# Reshaping a nanobody against a MIP18 family-like protein

The target is a MIP18 family-like domain-containing protein: MPTREEVMKALEVVKDPELHINVVDLGLVYDVQIDGGKVFVAMSLTTPACPIGPMITQQAEAVLRSLPGVEDVHVELVWDPPWTPDMMSDRLKKARQMGLL

The starting binder is a 118-residue nanobody: QWQLVESGGGLVQAGGSLRLSCTASGFTFSIAMMGWYRQTAGNEREWVAFINTRGRTIYADSVKGRFTISRDNAKNTVYLQMNSLKPEDTAVYYCATWEWGNGGRMSWGQGTPVTVSS

Co-folded model of the target and the binder:
């Protein structure tokens, strides 16, 4: 049975192609639901209507399907609420404030 | 049938507080992301606050520090506590949810009007 922590860790390998920062640190993963072996993910992108959105969700699905105990994966793109930089992890917000990003 | 019913709106003086409620039915509330939006006449609805199924909250800059979203899964209810209200907070407030397994489609309530007088 996958845990939420295992799912979030696995998603760290999925990166925004423009920023080269993983979707978890960017705060793009809005929610995760786990029901036995079924994993549901709601995520967004930093750019609305990004044409590579399906590629990113397919990568997220592939990564999650590789986890032990995962039977099914559904990743949905959501555009509301719109993503903002305040959604970034504390590590990224601190780096951004110091000019490192 | 997904239904969202907002309540708690009204007239309040600037600096005052209101608590909005939104009661949900027709879906499993505990697995639903919830949000509050608002709309002034002639404008598009704007996002105000968001809460996921685990209680992570995110706020629009215009309300950060003044508004608090919360949920009570036992009552199928999401709340918006609005403090330090300003005339620019005057709007119709809508509760919203994202329908899982339906392409991320959103469901909306009918809205509850809030008027903040100066």
């Amino acid at each position: 049975m996958p845990t939420r922590e295992e799912v979030m860790k696995a998603l760290e390998v999925v990166k925004d192609p423009e920023l080269h920062i993983n979707v978890v640190d960017l705060g793009l993963v809005y929610d995760v639901q786990i029901d036995g072996g079924k994993v549901f993910v709601a995520m967004s992108l930093t750019t609305p209507a990004c044409p590579i959105g399906p590629m990113i969700t397919q990568q997220a699905e592939a990564v999650l399907r590789s986890l032990p105990g995962v039977e099914d994966v559904h990743v949905e793109l959501v555009w509301d609420p719109p993503w903002t930089p305040d959604m970034m992890s504390d590590r990224l917000k601190k780096a951004r404030q110091m000019g490192l990003l | 049938q997904w239904q969202l019913v907002e309540s708690g709106g009204g007239l309040v003086q600037a600096g005052g507080s209101l608590r909005l409620s939104c009661t949900a039915s027709g879906f499993t509330f505990s697995i639903a992301m919830m949000g509050w939006y608002r709309q002034t006449a002639g404008n598009e609805r704007e996002w105000v606050a968001f809460i996921n199924t685990r209680g992570r909250t995110i706020y629009a800059d215009s309300v950060k520090g003044r508004f608090t979203i919360s949920r009570d899964n036992a009552k199928n209810t999401v709340y918006l506590q609005m403090n330090s209200l300003k005339p620019e907070d005057t709007a119709v407030y809508y509760c919203a949810t994202w329908e899982w397994g339906n392409g991320g489609r959103m469901s909306w309530g009918q809205g509850t009007p809030v008027t903040v007088s100066s």

The site spans target strands carrying Y30, D31, Q33, F40, A42 and E76, along with loop residues such as V78, D80 and P81 and helix residues such as R4 and M87.

Every structure and outcome here is a computed prediction, with no binding experiment behind it. Numbering runs sequentially along each chain, without an antibody scheme. Each candidate is compared with its parent sequence, the best design up to that point.

## W98→K and W100→F

Problem: How do W98→K and W100→F rate as changes to binding?

Solution: Harmful, most likely. In the parent sequence, these CDR3 tryptophans cover neighbouring patches. W98 lies against target V78, D80 and P81 and hydrogen-bonds to the D80 backbone, while W100 covers target Q33, F40, V41 and A42. The candidate cannot be placed reliably, so lost aromatic surface is only a plausible explanation.

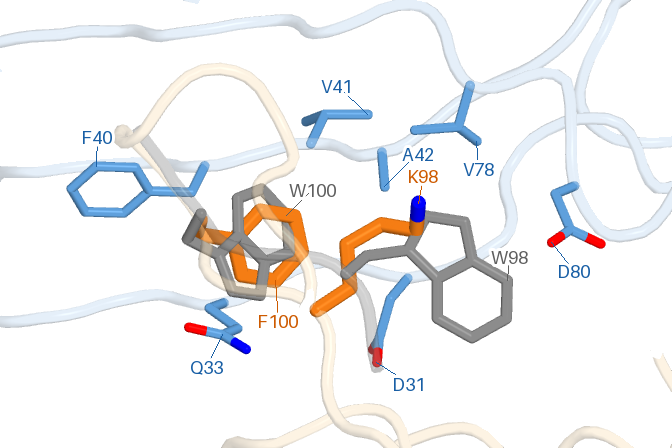
W98→K and W100→F near target F40, V78 and D80, with old side chains in gray, new ones in orange and target residues in blue. Only one of the repeated predictions is pictured each time, with dashes for its possible hydrogen bonds; the discussion ignores those that don't recur across predictions.

## N52→P and G101→R

Problem: Suppose we introduce N52→P and G101→R. What happens to binding?

Solution: Predicted binding decreases. N52 in CDR2 normally hydrogen-bonds to the backbone of target Y30, and the G101 backbone in CDR3 bonds to target E76. No dependable model emerges, but proline lacks asparagine's amide, and arginine may crowd a turn suited to glycine.

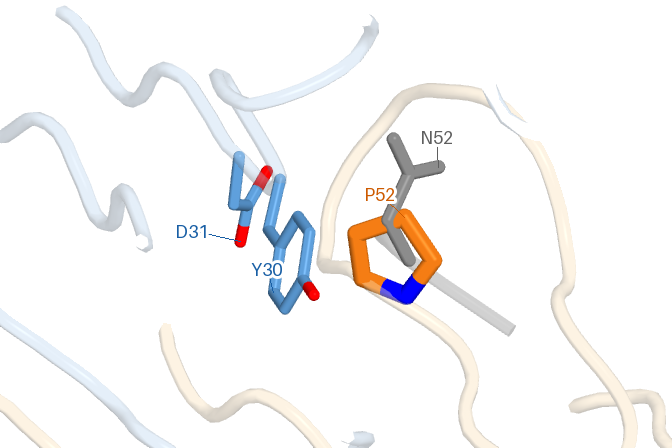
N52→P beside target Y30 and D31.

## F50→R and G104→P

Problem: Are F50→R and G104→P likely to make the binder stickier?

Solution: No, it is predicted to be far less sticky. F50 in CDR2 rests against the rings of target Y30 and P81, while G104 in CDR3 only grazes target E76. The new arrangement is uncertain. Arginine may bring charge into a nonpolar contact, and proline may distort the loop.

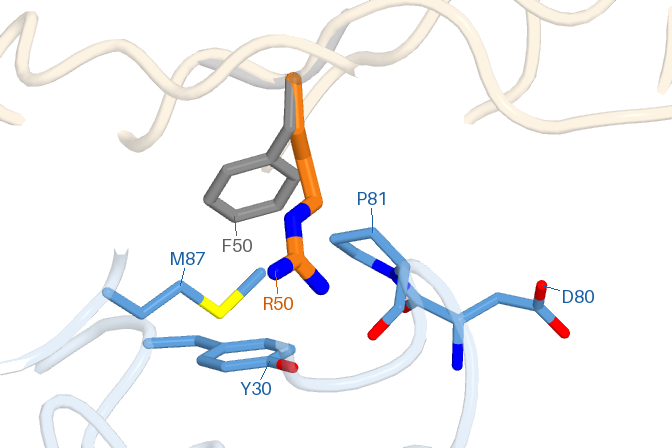
F50→R overlaid on the parent's pose, near target Y30, P81 and M87.

## F50→I and G101→D

Problem: Does the candidate with F50→I and G101→D hold the target more tightly?

Solution: Seemingly not; its modelled grip loosens greatly, and its position on the target is unresolved. Isoleucine stays hydrophobic but offers target Y30 and P81 no flat ring. Aspartate could be repelled by target E76, the partner of the old glycine's backbone. Either mutation could be responsible.

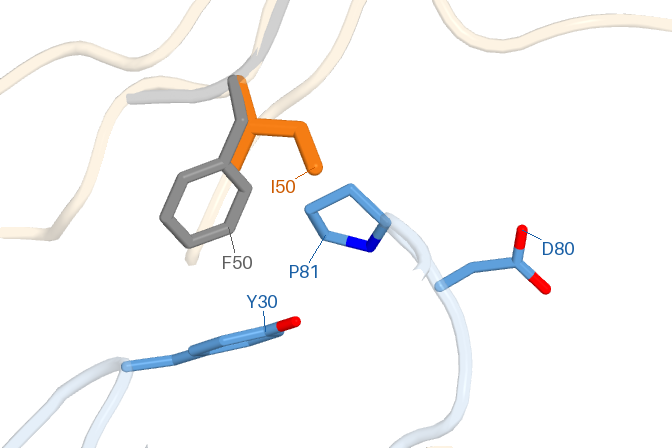
F50→I superimposed on the parent's pose, with target Y30, D80 and P81.

## I58→N and N102→M

Problem: Do I58→N and N102→M improve on the parent sequence?

Solution: No, they are a predicted step backward. I58 in CDR2 leans on target M87, whereas N102 in CDR3 hardly reaches target E76. Polar asparagine may give up the hydrophobic contact with methionine, though there is no trustworthy structure to check.

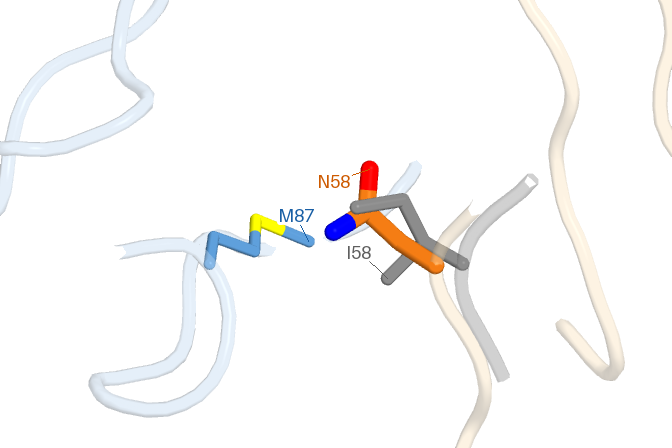
I58→N next to target M87.

## T53→S and W100→Y

Problem: Would we regret ordering T53→S with W100→Y?

Solution: Probably; computed binding gets worse. T53 in CDR2 sits against target D31 and hydrogen-bonds to both D31 and Q33. Serine keeps the hydroxyl but loses the methyl group that may orient it, while tyrosine offers target F40 and A42 a smaller ring. Without a reliable placement, the cause stays open.

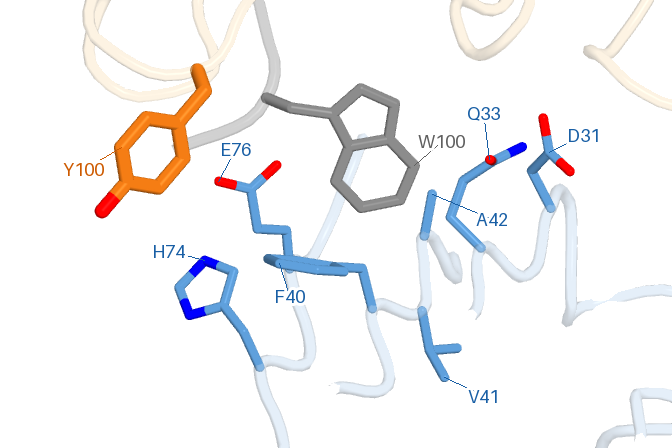
W100→Y laid onto the parent's pose, among target D31, Q33, F40 and A42.

## R54→G and W100→Y

Problem: How should we rate R54→G together with W100→Y?

Solution: Beneficial, according to the prediction. R54 in CDR2 presses against target R4, putting positive charges side by side. Glycine removes that charge and only brushes target R4 and D31. Y100 still covers target Q33, F40 and A42, and adds a hydrogen bond to D31.

Relief of repulsion is an appealing explanation, since W100→Y also appears in the previous, poorer candidate, but neither mutation is tested alone. Both carry forward into the new parent sequence.

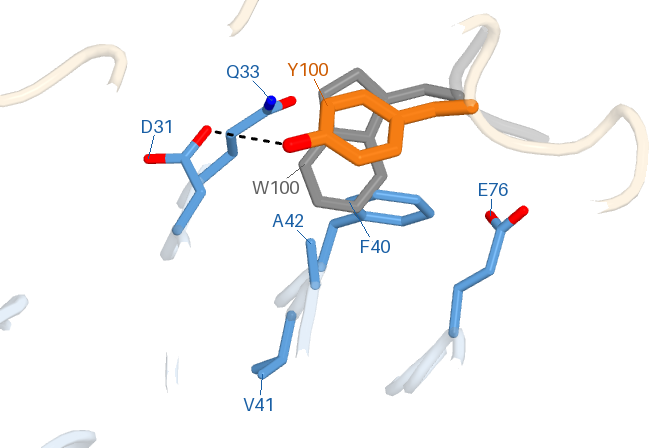
W100→Y with target D31, Q33, F40 and A42.

## N52→M and G101→K

Problem: What happens to binding if we add N52→M and G101→K?

Solution: Predicted binding falls sharply. M52 touches target Y30 and P81 but loses asparagine's hydrogen bond to the Y30 backbone. K101 forms a salt bridge with target D35 in place of the backbone bond to E76. The binder shifts, and its R56 loses a bond to target V29. The new contacts apparently cannot replace those that held the loops in position.

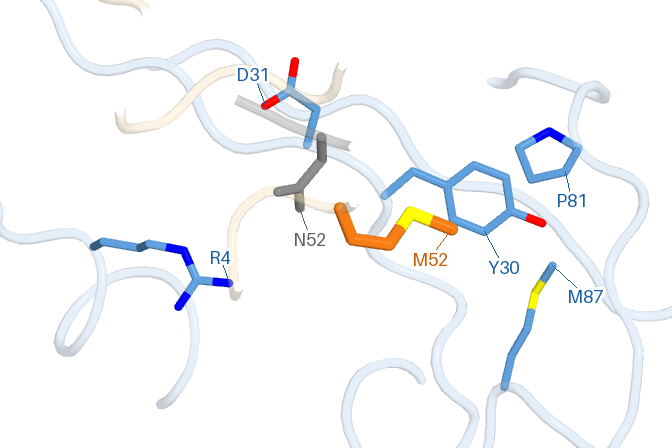
N52→M near target Y30, D31 and P81.

## N52→G and Y100→F

Problem: Should N52→G and Y100→F make the nanobody stickier?

Solution: No, it is expected to be less sticky. Glycine gives up the bond to the backbone of target Y30. Phenylalanine, lacking a hydroxyl, loses the bond to target D31 and trades contact with F40 for E76. Binder M33 also comes away from target Y30. Together, these losses probably loosen the hold on this strand.

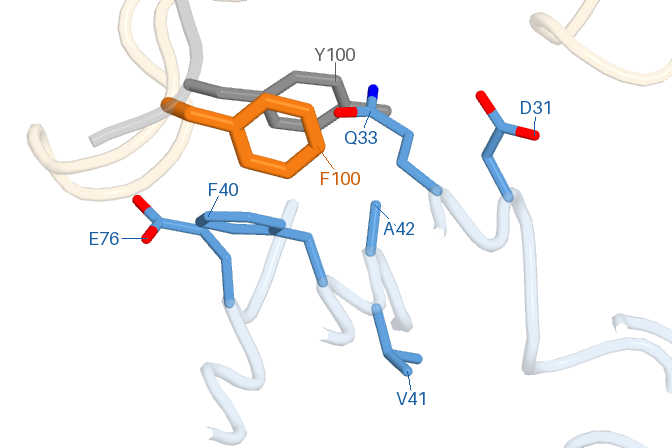
Y100→F among target D31, Q33, F40, A42 and E76.

## I58→R and Y100→W

Problem: Does the binder hold on more tightly with I58→R and Y100→W?

Solution: Seemingly yes, in the model. R58 keeps contact with target M87 and adds a hydrogen bond to its backbone, as suits a long hydrocarbon stem with a polar tip. The restored W100 bonds to target D31 and spreads across F40, A42 and V78.

Binder R56 loses its bonds to target V29 and M87, and binder M33 leaves target A42, but the gains appear to outweigh this. Both mutations join the parent sequence.

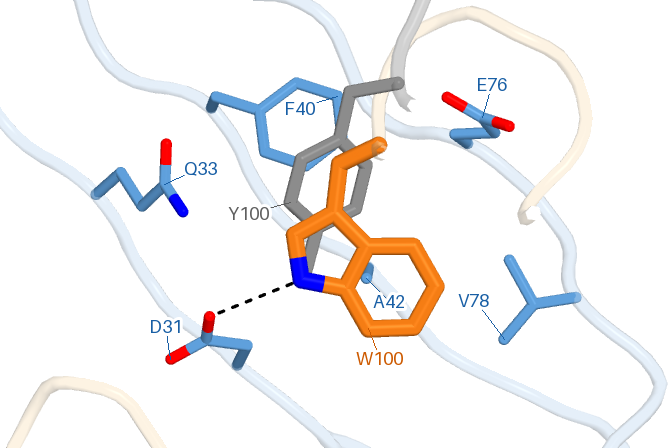
Y100→W beside target D31, F40, A42 and V78.

## R56→G and G103→N

Problem: Is the candidate with R56→G and G103→N an improvement on the parent sequence?

Solution: Yes, a predicted improvement. By now R56 in CDR2 only skims target M8, and glycine makes no lasting contact. In CDR3, N103 loses the backbone bond that glycine made to target E76.

Those local changes do not explain the gain. However, binder R58 trades its packing against target M87 for contact with G27 and hydrogen bonds to the G27 and V29 backbones. Removing a nearby arginine may let it settle there. Both mutations are kept.

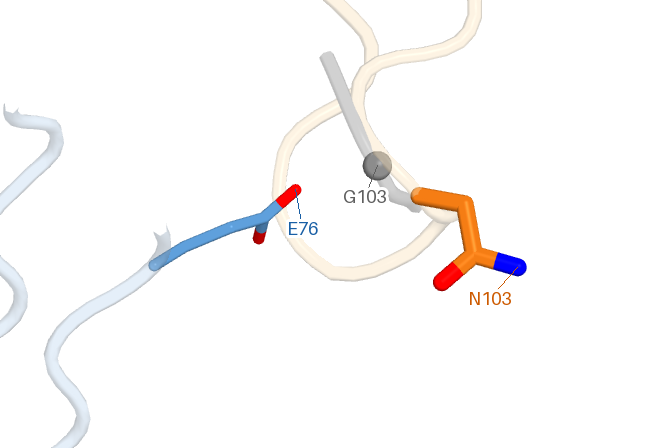
G103→N next to target E76.

## I31→Q and W100→E

Problem: Are I31→Q and W100→E an order we would regret?

Solution: Probably; predicted binding worsens. Binder position 31 in CDR1 keeps its backbone bond to target Q33. E100 still touches target F40 but loses tryptophan's reach to A42 and V78, suggesting that a smaller, charged side chain suits this nonpolar patch poorly. A new backbone bond from binder N103 to target E76 does not appear to compensate.

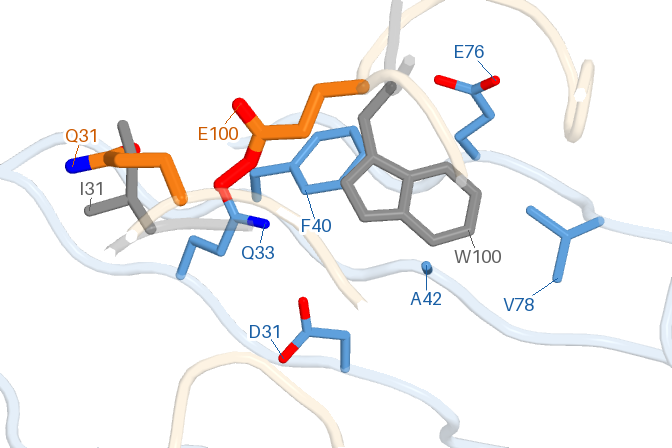
I31→Q and W100→E with target Q33, F40, A42 and V78.

## T53→Q and M106→R

Problem: What is the verdict on T53→Q plus M106→R?

Solution: Very harmful, by the prediction. T53 hydrogen-bonds to target D31 through both backbone and side chain, and also bonds to the V32 backbone. The longer glutamine exchanges all this for a bond to target R4. In CDR3, R106 turns methionine's contact with target D80 into a salt bridge. That looks attractive, but the lost threonine network may matter more.

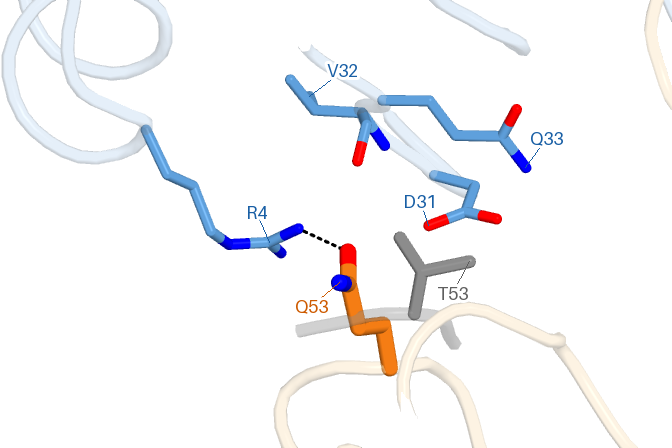
T53→Q near target R4, D31, V32 and Q33.

## Y59→Q and G101→T

Problem: If Y59→Q and G101→T go in, how does binding respond?

Solution: Computed binding drops steeply. Y59 in CDR2 has only a glancing contact with target D86, and glutamine finds no steady partner. T101 loses the backbone bond to target E76, as does binder G104. A branched side chain may prevent a loop shape that glycine allows.

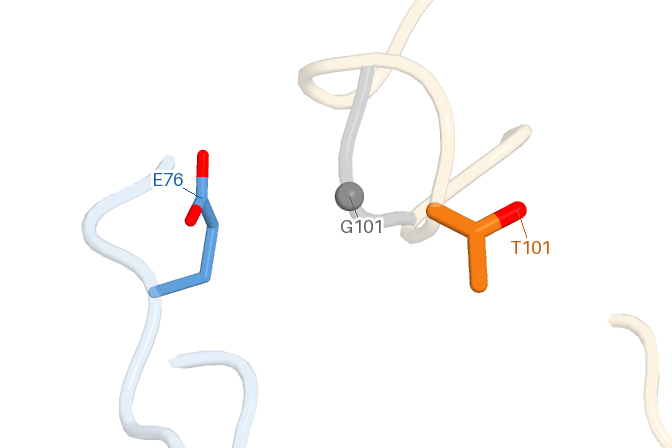
G101→T beside target E76.

## R58→N and W100→S

Problem: Are R58→N and W100→S likely to give a stickier binder?

Solution: No, the prediction is a much less sticky one, with no clear docking arrangement. Asparagine is probably too short to reach the backbones of target G27 and V29 as arginine does. Serine offers little to replace tryptophan over target F40, A42 and V78.

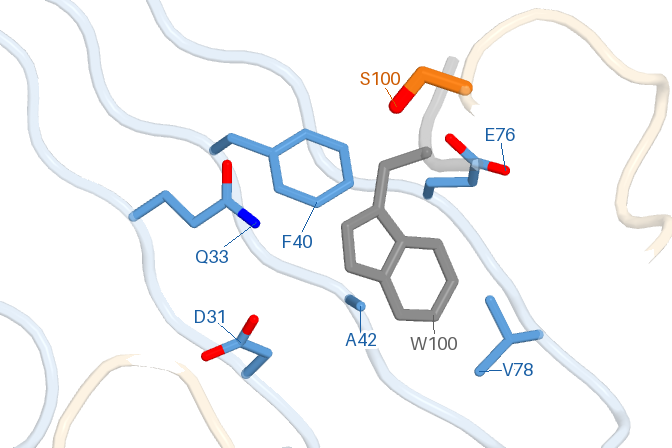
W100→S overlaid on the parent's pose, near target F40, A42 and V78.

## F50→Y and T53→I

Problem: Do F50→Y and T53→I tighten the hold on the target?

Solution: Seemingly not; the predicted grip is far looser. Tyrosine adds a hydroxyl where F50 meets target Y30 and P81, while isoleucine removes one where T53 bonds to target D31 and V32. Either could mismatch its surroundings, but the modelled complex is too uncertain to say which.

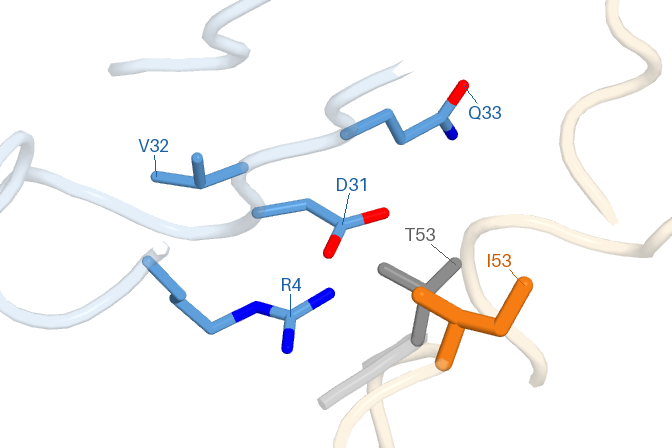
T53→I superimposed on the parent's pose, with target D31, V32 and Q33.

## What this target wants from a binder

The best design carries R54→G, R56→G, I58→R and G103→N, and is predicted to bind far better than the start.

Its sequence is: QWQLVESGGGLVQAGGSLRLSCTASGFTFSIAMMGWYRQTAGNEREWVAFINTGGGTRYADSVKGRFTISRDNAKNTVYLQMNSLKPEDTAVYYCATWEWGNNGRMSWGQGTPVTVSS

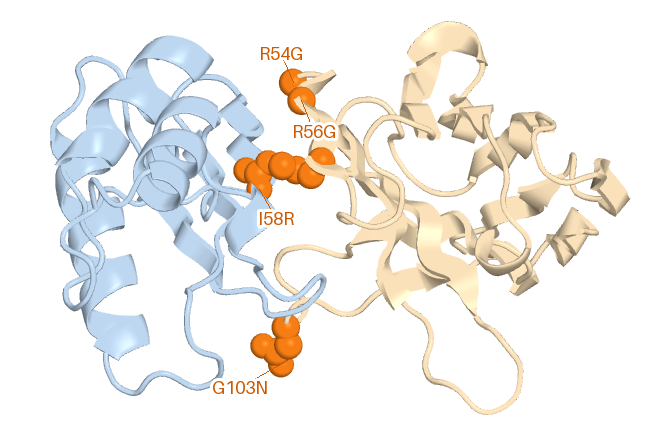
The final complex, with the target in pale blue, the binder in pale orange and side chains that differ from the start as orange spheres.

Because the mutations come in pairs, lessons about single positions are inferences. The predictions favor aromatic cover for the target's nonpolar patches: binder F50 on target Y30 and P81, W98 on target D80 and P81, and W100 on target F40, A42 and V78. Tyrosine also appears workable at position 100.

They also favor polar groups with suitable reach: binder N52 and T53 along target Y30 to V32, and R58 extending to the backbones of target G27 and V29. Glycine is preferred at binder position 101, facing target E76, as every candidate replacing it fares worse. In the framework, Y37 bonds to target D80, W47 meets target P81 and M87, and K64 pairs with target D86, though none is varied here.

The predictions argue against positive charge beside target R4, small or charged replacements for the aromatic residues, and new salt bridges that come at the expense of the loops' hydrogen bonds.